A phenylalanine sits on a strand at one side of this site, with charged and greasy side chains on the neighbouring strands and a proline-rich loop beyond. It belongs to a cupin domain-containing protein from Actinomycetes, the target of a helical, 63-residue minibinder. All structures and binding outcomes here come from computation, not from measurement.

Target, possibly one domain of the full protein: MGDAGDAGAASGVAVVMRKNDRPVFRDPETGFERHMVSAAPGAGGAEMIVHYLAAQVSTGLLPAYPPGTEKQLVVLEGTLTVAIGGISETLNTGDSLFFQADADHGFANRTNAPCEYIMIISRRT

Starting binder: MEKELKEYLEERLKEPVDSDVIFVLIYEAIKVMGKKKSKEYIERIKKQQPPEIKKQIDRIYKK

Predicted structure:
């Protein structure tokens, strides 16, 4: 077992996504970026997306759709404000959150430093 | 690249898709297959989405 992914044990099934090959979204008005880091997008019914929120930037309103959507995240850098159905939480670096996306929600960086978080988006279990 | 993206889109769009994922998919579709070829997939995506997301798609990707 000489490599990090143990690719020999899962060769032919293992898929690598190189950082420079990631699908990337960038909002031209705010600079907000979403990087799809799922190595096999769509596999296993989940997506993994790294979000980069510059200082004072927000995602805006994200509606409760589709039904049965679950979101889990961890803050990798900075501080993230999360609003879910009118309830607000502040997450610092290393904090994680899970929620059923049954309510409108949004994410914001209300600080003067960059914020980075990774989110897993999946359907009900 | 283009073949792989088309296969992914065909599978993924069989079910409704979350907005965080949708914005990345549209951006990648335009980048990889161009405006004309991606139009079919963008319209399929919009049919699935709530009005608020349709409006955001139009504003962000209209250019």
């Amino acid at each position: 077992m000489g490599d990090a992914g143990d690719a020999g044990a899962a060769s032919g099934v293992a898929v690598v996504m190189r950082k420079n090959d990631r699908p990337v979204f960038r909002d031209p008005e705010t600079g907000f970026e979403r990087h799809m880091v799922s190595a096999a997008p769509g596999a296993g019914g989940a997506e993994m997306i790294v979000h980069y929120l510059a200082a004072q930037v927000s995602t805006g309103l994200l509606p409760a759709y589709p039904p049965g959507t679950e979101k889990q995240l961890v803050v990798l850098e900075g501080t993230l404000t999360v609003a879910i159905g009118g309830i607000s939480e502040t997450l610092n670096t290393g904090d994680s959150l899970f929620f059923q996306a049954d309510a409108d929600h949004g994410f914001a960086n209300r600080t003067n430093a960059p914020c980075e978080y990774i989110m897993i988006i999946s359907r009900r279990t | 690249m283009e073949k792989e993206l088309k296969e992914y889109l065909e599978e993924r769009l069989k079910e409704p898709v979350d907005s965080d994922v949708i914005f990345v998919l549209i951006y990648e579709a335009i980048k990889v297959m161009g405006k004309k070829k991606s139009k079919e997939y963008i319209e399929r995506i919009k049919k699935q989405q709530p009005p608020e997301i349709k409006k955001q798609i139009d504003r962000i990707y209209k250019k």

Each round mutates the parent, the best design so far, and is compared with it.

## Round 1: positions 18, 20 and 28

What do D18E, D20P and E28P do? The binder's D18 forms a salt bridge with target K71, its D20 pairs with R34 and K71 and hydrogen-bonds to H51, and its E28 rests on P23.

The variant ranks lower, with no reliable pose to inspect. Proline has neither a charge nor a backbone NH, so the mutations may both remove salt bridges and disturb helix 2.

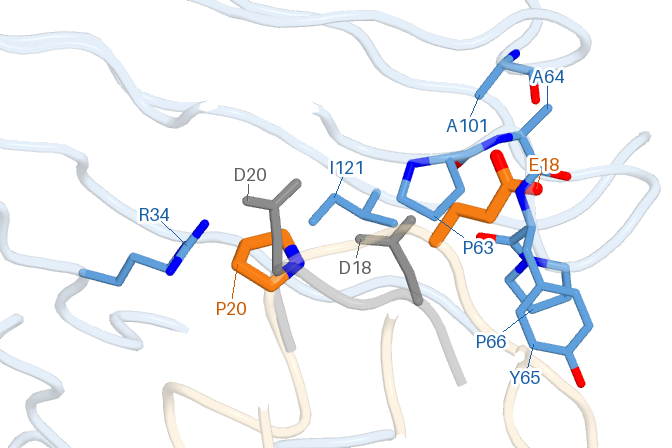
D20P and D18E on the parent's pose near target R34, Y65 and I121, with old side chains gray, new ones orange and target residues blue. These views use one predicted model apiece and draw its polar contacts as dashes; some don't hold up in repeat predictions, and the text doesn't count them.

## Round 2: positions 12 and 24

How does the binder take R12K and V24I? Its R12 pairs with target E47, and its V24 lies against target P23, R34 and M36.

Predicted affinity stays about level, and the parent remains. Lysine keeps the salt bridge, while isoleucine also reaches target I49. Both preserve the original chemistry, which probably explains the tolerance.

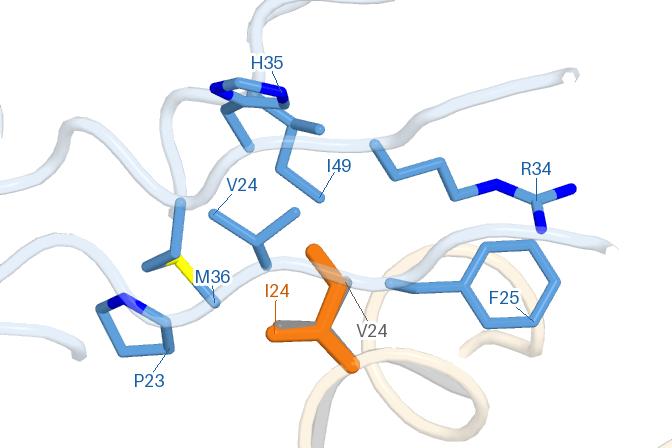
Binder V24I among target P23, R34, M36 and I49.

## Round 3: positions 15, 17 and 23

What follows from E15H, V17G and F23K? Binder E15 pairs with target R123, V17 grazes target Y65 and P66, and F23 leans on the target's phenylalanine, F25.

The variant is expected to be a much weaker binder, and its placement is uncertain. Putting a charge where two rings meet could be costly, as could the lost ion pair or a floppier loop.

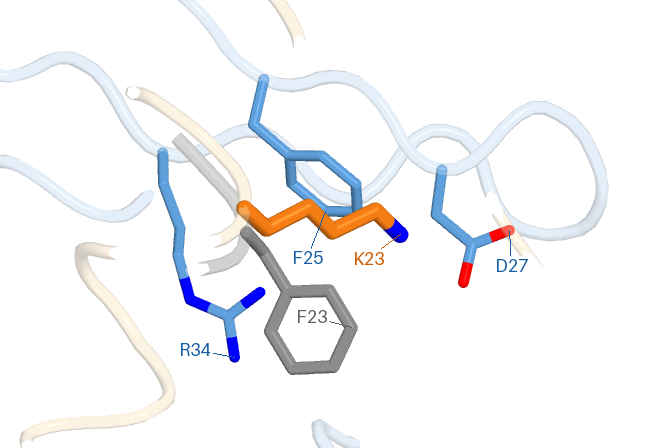
F23K on the parent's pose beside target F25, D27 and R34.

## Round 4: positions 20 and 21

What about D20Q with V21I? Binder D20 bridges target R34 and K71, while V21 touches target E47.

The pair is predicted to destabilize the complex, and no dependable pose emerges. Glutamine can hydrogen-bond but cannot offset two positive charges, making it the likelier cause.

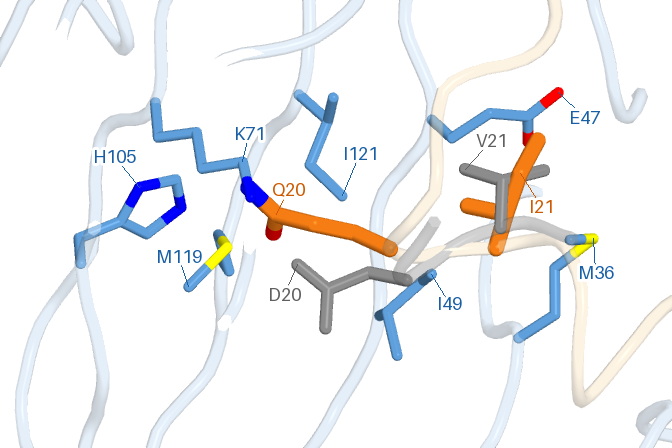
D20Q and V21I on the parent's pose near target E47, K71 and I121.

## Round 5: positions 18 and 27

Where do D18Q and Y27D lead? Binder D18 pairs with target K71 and touches I121; binder Y27 covers target V24 and F25.

Predicted affinity rises sharply, and this design becomes the parent. Q18 gives up the salt bridge and lies against target P66 and I121. The binder's new D27 still touches F25 and hydrogen-bonds to the backbone of target R26, while binder Q49 settles on target Y65. A neutral amide may suit nonpolar neighbours, and aspartate may anchor the strand's edge, but their contributions cannot be separated.

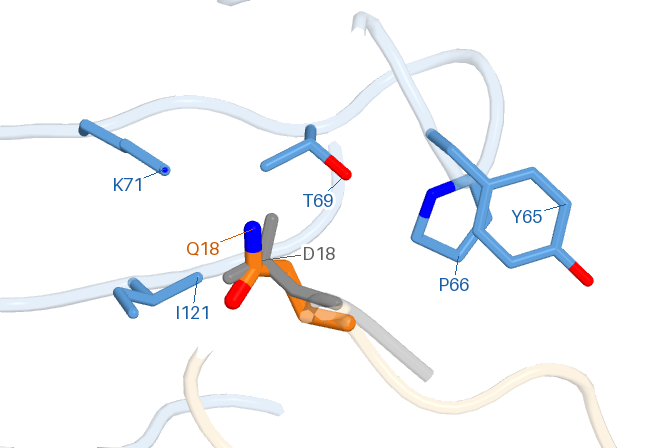
D18Q beside target Y65, P66, K71 and I121.

## Round 6: positions 23 and 28

How do F23G and E28V fare? The binder's F23 contacts target F25, and its E28 contacts target P23.

The modelled interaction gets much weaker. The binder shifts: G23 only brushes target Y65, V28 moves onto target F25 and R34, and D20 loses its salt bridge to R34. Glycine removes the ring and favors helices poorly, so helix 2 plausibly loses its seating.

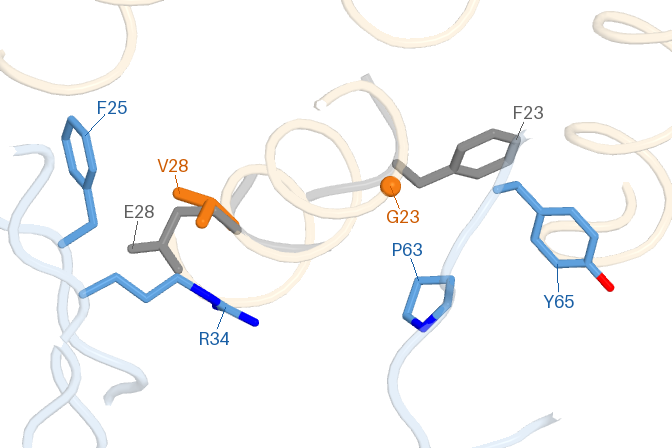
E28V and F23G near target F25, R34 and Y65, with the old binder laid onto the new pose.

## Round 7: positions 21 and 24

What comes of V21I and V24I together? Binder V21 meets target E47, and binder V24 meets target P23, R34 and M36.

The ranking hardly moves, so the parent stays. I21 keeps its contact and I24 again adds target I49. There seems to be room for an extra carbon at each, which further implicates D20Q in round 4.

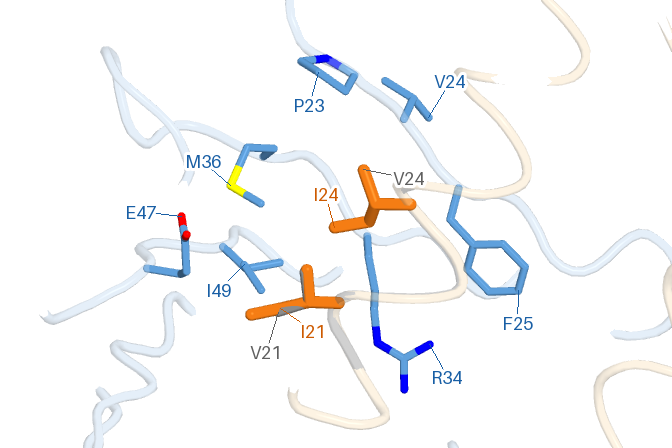
Binder V24I and V21I against target P23, M36, E47 and I49.

## Round 8: positions 2, 48 and 49

What is the effect of E2Y, Q48Y and Q49E? Binder E2 has no lasting target contact, Q48 makes a backbone hydrogen bond with target Y65, and Q49 rests on that tyrosine.

They are predicted to destabilize the complex greatly. Y2 stays clear of the target, while Y48 and E49 scarcely reach Y65. A looser hold on this loop is the likely cost.

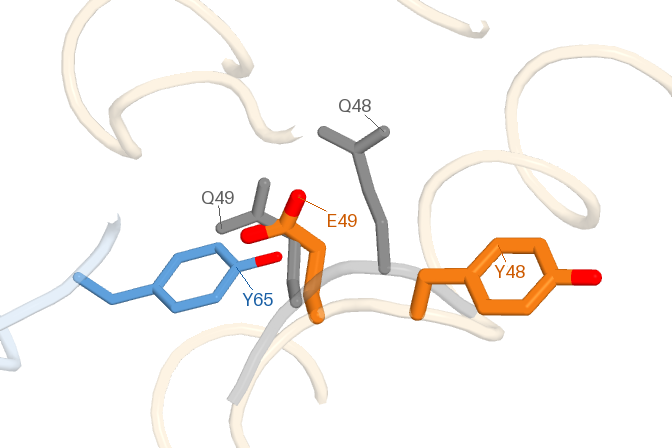
Q48Y and Q49E next to target Y65.

## Round 9: positions 15, 48 and 49

And if Q48Y and Q49E come with E15Q? In this parent, binder E15 has no steady partner, while Q48 and Q49 engage target Y65.

This combination ranks lower. Q15 remains free and Y48 keeps the backbone hydrogen bond, but E49 again makes only glancing contact. The shared loss suggests that Y65 prefers a neutral neighbour at 49, though Q49E is never tested alone.

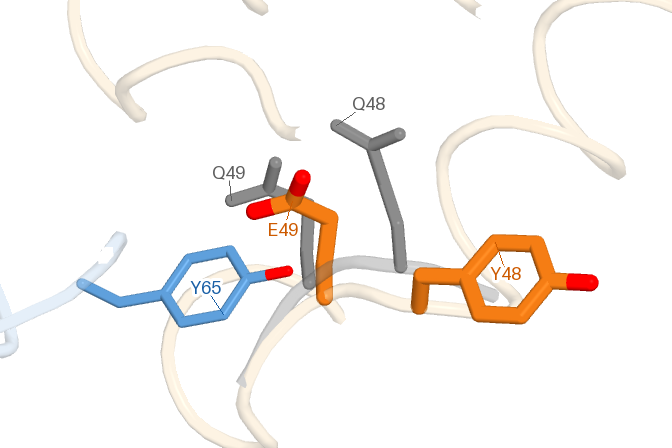
Binder mutations Q48Y and Q49E at target Y65.

## Round 10: positions 4, 8 and 56

What happens with E4D, Y8I and Q56K? Binder E4 makes no stable contact, Y8 skims target P41, and Q56 hydrogen-bonds to the backbone of target L61.

Predicted affinity falls. D4 and I8 hold no target residue, and K56 swaps the backbone bond for a salt bridge to the target's D27. The binder's own D27 loses target F25 and R26, so the new ion pair may come at the expense of better contacts.

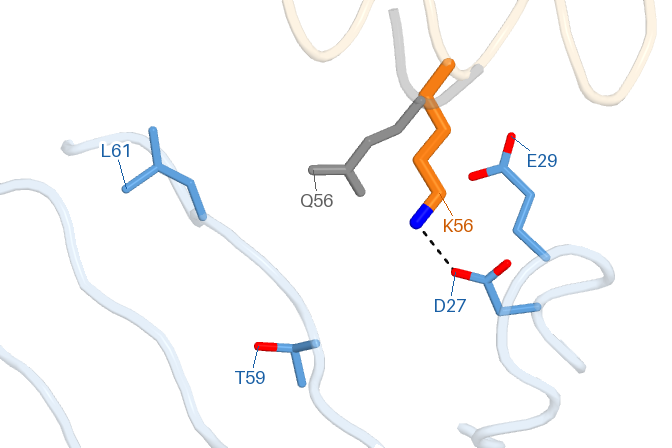
Q56K near target D27, E29, T59 and L61.

## Round 11: positions 5, 18 and 20

How do L5N, Q18I and D20R play out? Binder L5 has no regular target contact, Q18 lies on target P66 and I121, and D20 pairs with target R34 and K71.

The design ranks far lower and cannot be placed with confidence. Arginine would face two like charges, so repulsion is a reasonable suspect, although the other mutations may contribute.

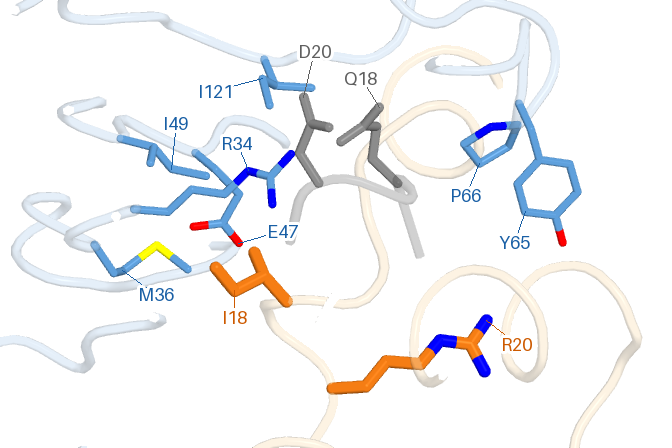
D20R and Q18I on the parent's pose near target R34, P66 and I121.

## Round 12: positions 5, 20 and 50

What do L5I, D20E and P50Y bring? Binder L5 stands clear of the target, D20 holds target R34 and K71, and P50 sits against target P63 and Y65.

A much weaker binder is expected. I5 grazes target M1, and E20 keeps only the K71 salt bridge. Y50 retains proline's partners, but binder Q49 leaves Y65. Glutamate may be too long to bridge both charges, and tyrosine may reshape the binder's loop.

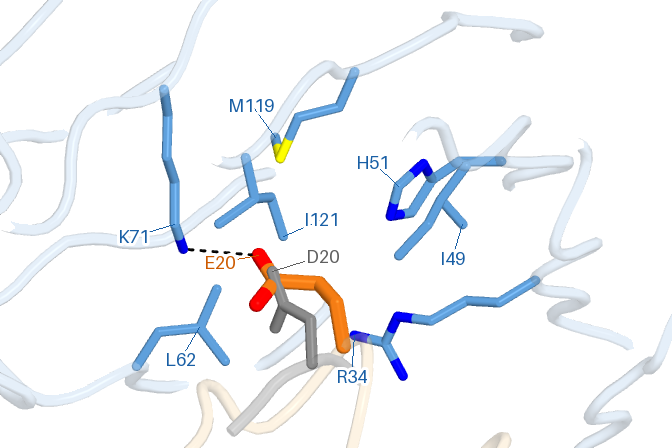
D20E among target R34, H51, K71 and I121.

## Round 13: positions 16, 28 and 56

What results from P16A, E28M and Q56R? Binder P16 nestles against target Y65 and P66, E28 touches target P23, and Q56 bonds to the backbone of target L61.

Predicted affinity falls steeply. A16 hardly reaches P66, M28 keeps P23, and R56 pairs with target D27. As with lysine at 56, the binder's D27 loses its bond to target R26; binder D20 also loses its R34 salt bridge. Reduced loop packing and a diverted position 56 may both count.

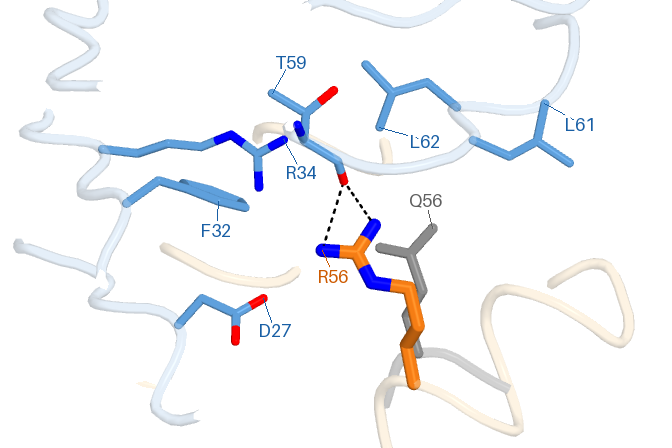
Q56R near target D27, R34 and L61.

## Round 14: positions 27, 50 and 59

How does the complex respond to D27L, P50F and R59N? Binder D27 engages target F25 and the R26 backbone, P50 meets target P63 and Y65, and R59 pairs with target D27 and E29.

The modelled interaction becomes far weaker, and the pose is unresolved. Leucine's side chain cannot hydrogen-bond and asparagine cannot form salt bridges, so several anchors probably go at once.

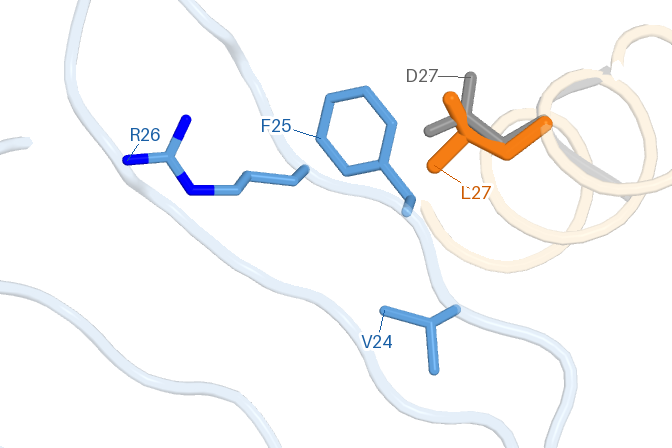
Binder D27L on the parent's pose beside target V24, F25 and R26.

## Round 15: positions 22, 24 and 63

What changes with I22A, V24I and K63I? Binder I22 and K63 have no persistent target contacts, while binder V24 touches target P23, R34 and M36.

The trio is predicted to stabilize the complex and is carried forward as the parent. I24 adds target I49, binder V21 gains target M36, and binder E28 gains target M1. A22 and I63 stay off the interface. Since V24I accompanies no gain in rounds 2 and 7, the other two may help indirectly; the contacts do not settle this.

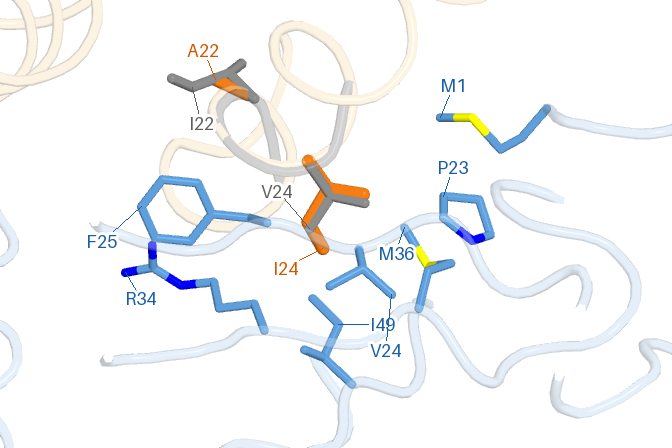
Binder V24I and I22A with target M1, P23, M36 and I49.

## Round 16: positions 8, 59 and 60

Where do Y8F, R59A and I60L leave the design? Binder Y8 touches target M1, R59 pairs with target D27 and E29, and I60 lies on target F25 and D27.

It is expected to be a weaker binder. F8 moves to target P23 and M36, L60 touches target F25 and P28, and A59 has no steady partner. The new packing apparently fails to repay two lost salt bridges.

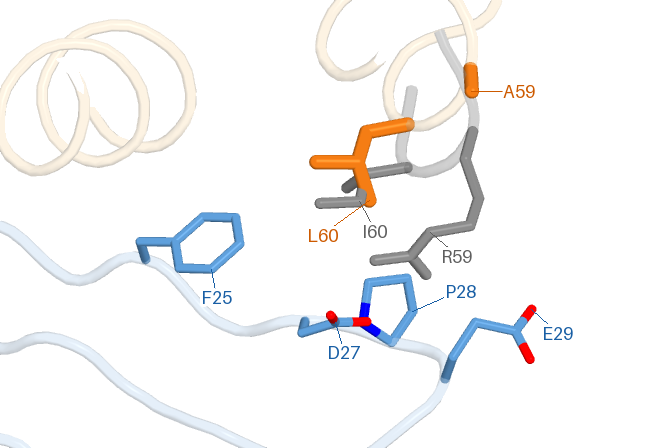
I60L and R59A near target F25, D27, P28 and E29.

## Round 17: positions 24, 25 and 61

What do I24M, L25I and Y61F yield? Binder I24 fits among target P23, R34, M36 and I49, L25 touches target M1, and Y61 only skirts target F25.

The variant ranks much lower. M24 adds target H35 and F61 rests on F25, but I25 loses M1, binder V21 leaves M36, and binder D27 loses its bond to target R26. The longer methionine or the branched isoleucine may nudge helix 2 out of place.

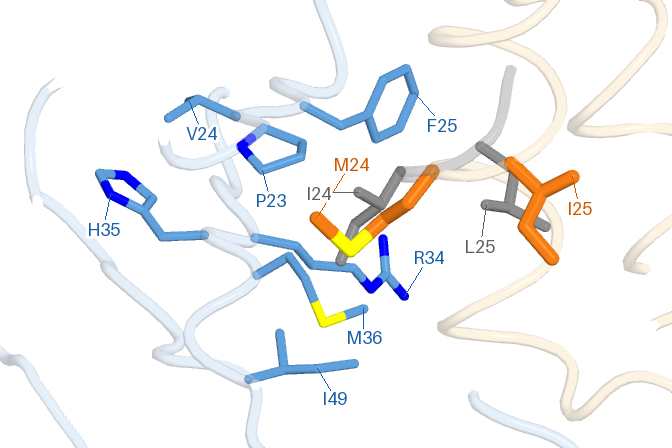
I24M and L25I near target P23, R34, H35, M36 and I49.

## Round 18: positions 4 and 18

What is the outcome of E4Y and Q18R? Binder E4 brushes target D3, and Q18 rests on target P66 and I121.

The modelled interaction weakens greatly. Y4 still only brushes D3, whereas R18 pairs with target E47, bonds to the G45 backbone and touches Y65, I121 and S122. Meanwhile binder P16 loses P66 and binder D20 loses packing on R34. Arginine may win its contacts by displacing its neighbours.

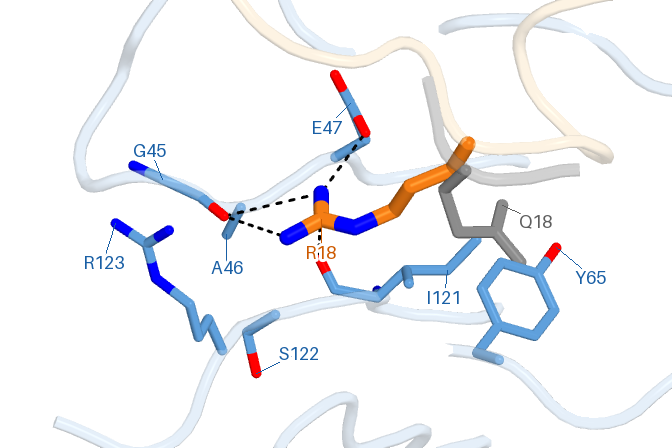
Q18R among target G45, E47, Y65, I121 and S122.

## The overall best design

The round 15 design, carrying D18Q, I22A, V24I, Y27D and K63I, ranks far higher than the start and has a confidently predicted interface.

Final binder: MEKELKEYLEERLKEPVQSDVAFILIDEAIKVMGKKKSKEYIERIKKQQPPEIKKQIDRIYKI

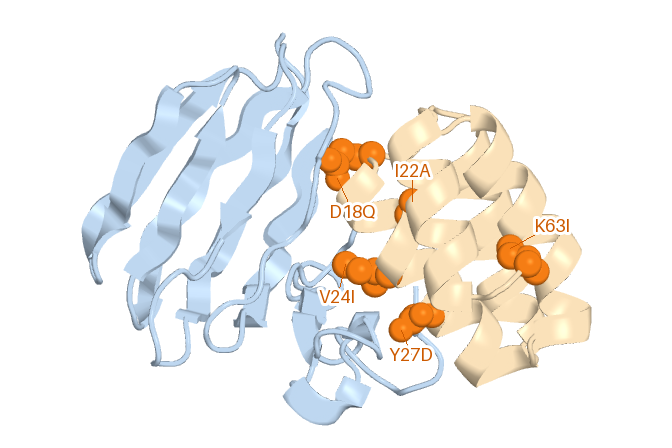
The whole final complex, target pale blue and binder pale orange, with side chains that differ from the start as orange spheres.

## What this target wants

Mutations always come in groups here, so preferences at single positions are inferences. The predictions favor a binder centred on helix 2: aspartate at 20 between target R34 and K71, an aromatic ring at 23 against target F25, and valine or isoleucine at 21 and 24, by target E47 and M36. They also favor the pairing of glutamine at 18, on target P66 and I121, with aspartate at 27, bonded to the R26 backbone.

Around that core, the favored designs hold the target's Y65 loop with prolines at 16 and 50 and glutamines at 48 and 49. Glutamine at 56 meets the target L61 backbone, arginine at 59 meets target D27 and E29, and arginine or lysine at 12 meets target E47.

The predictions argue against replacing D20, even with glutamate, removing the ring at 23, putting aromatics at 50, or placing long positive side chains at 18 or 56. An added salt bridge appears to be a poor trade here when existing packing and backbone hydrogen bonds are lost with it.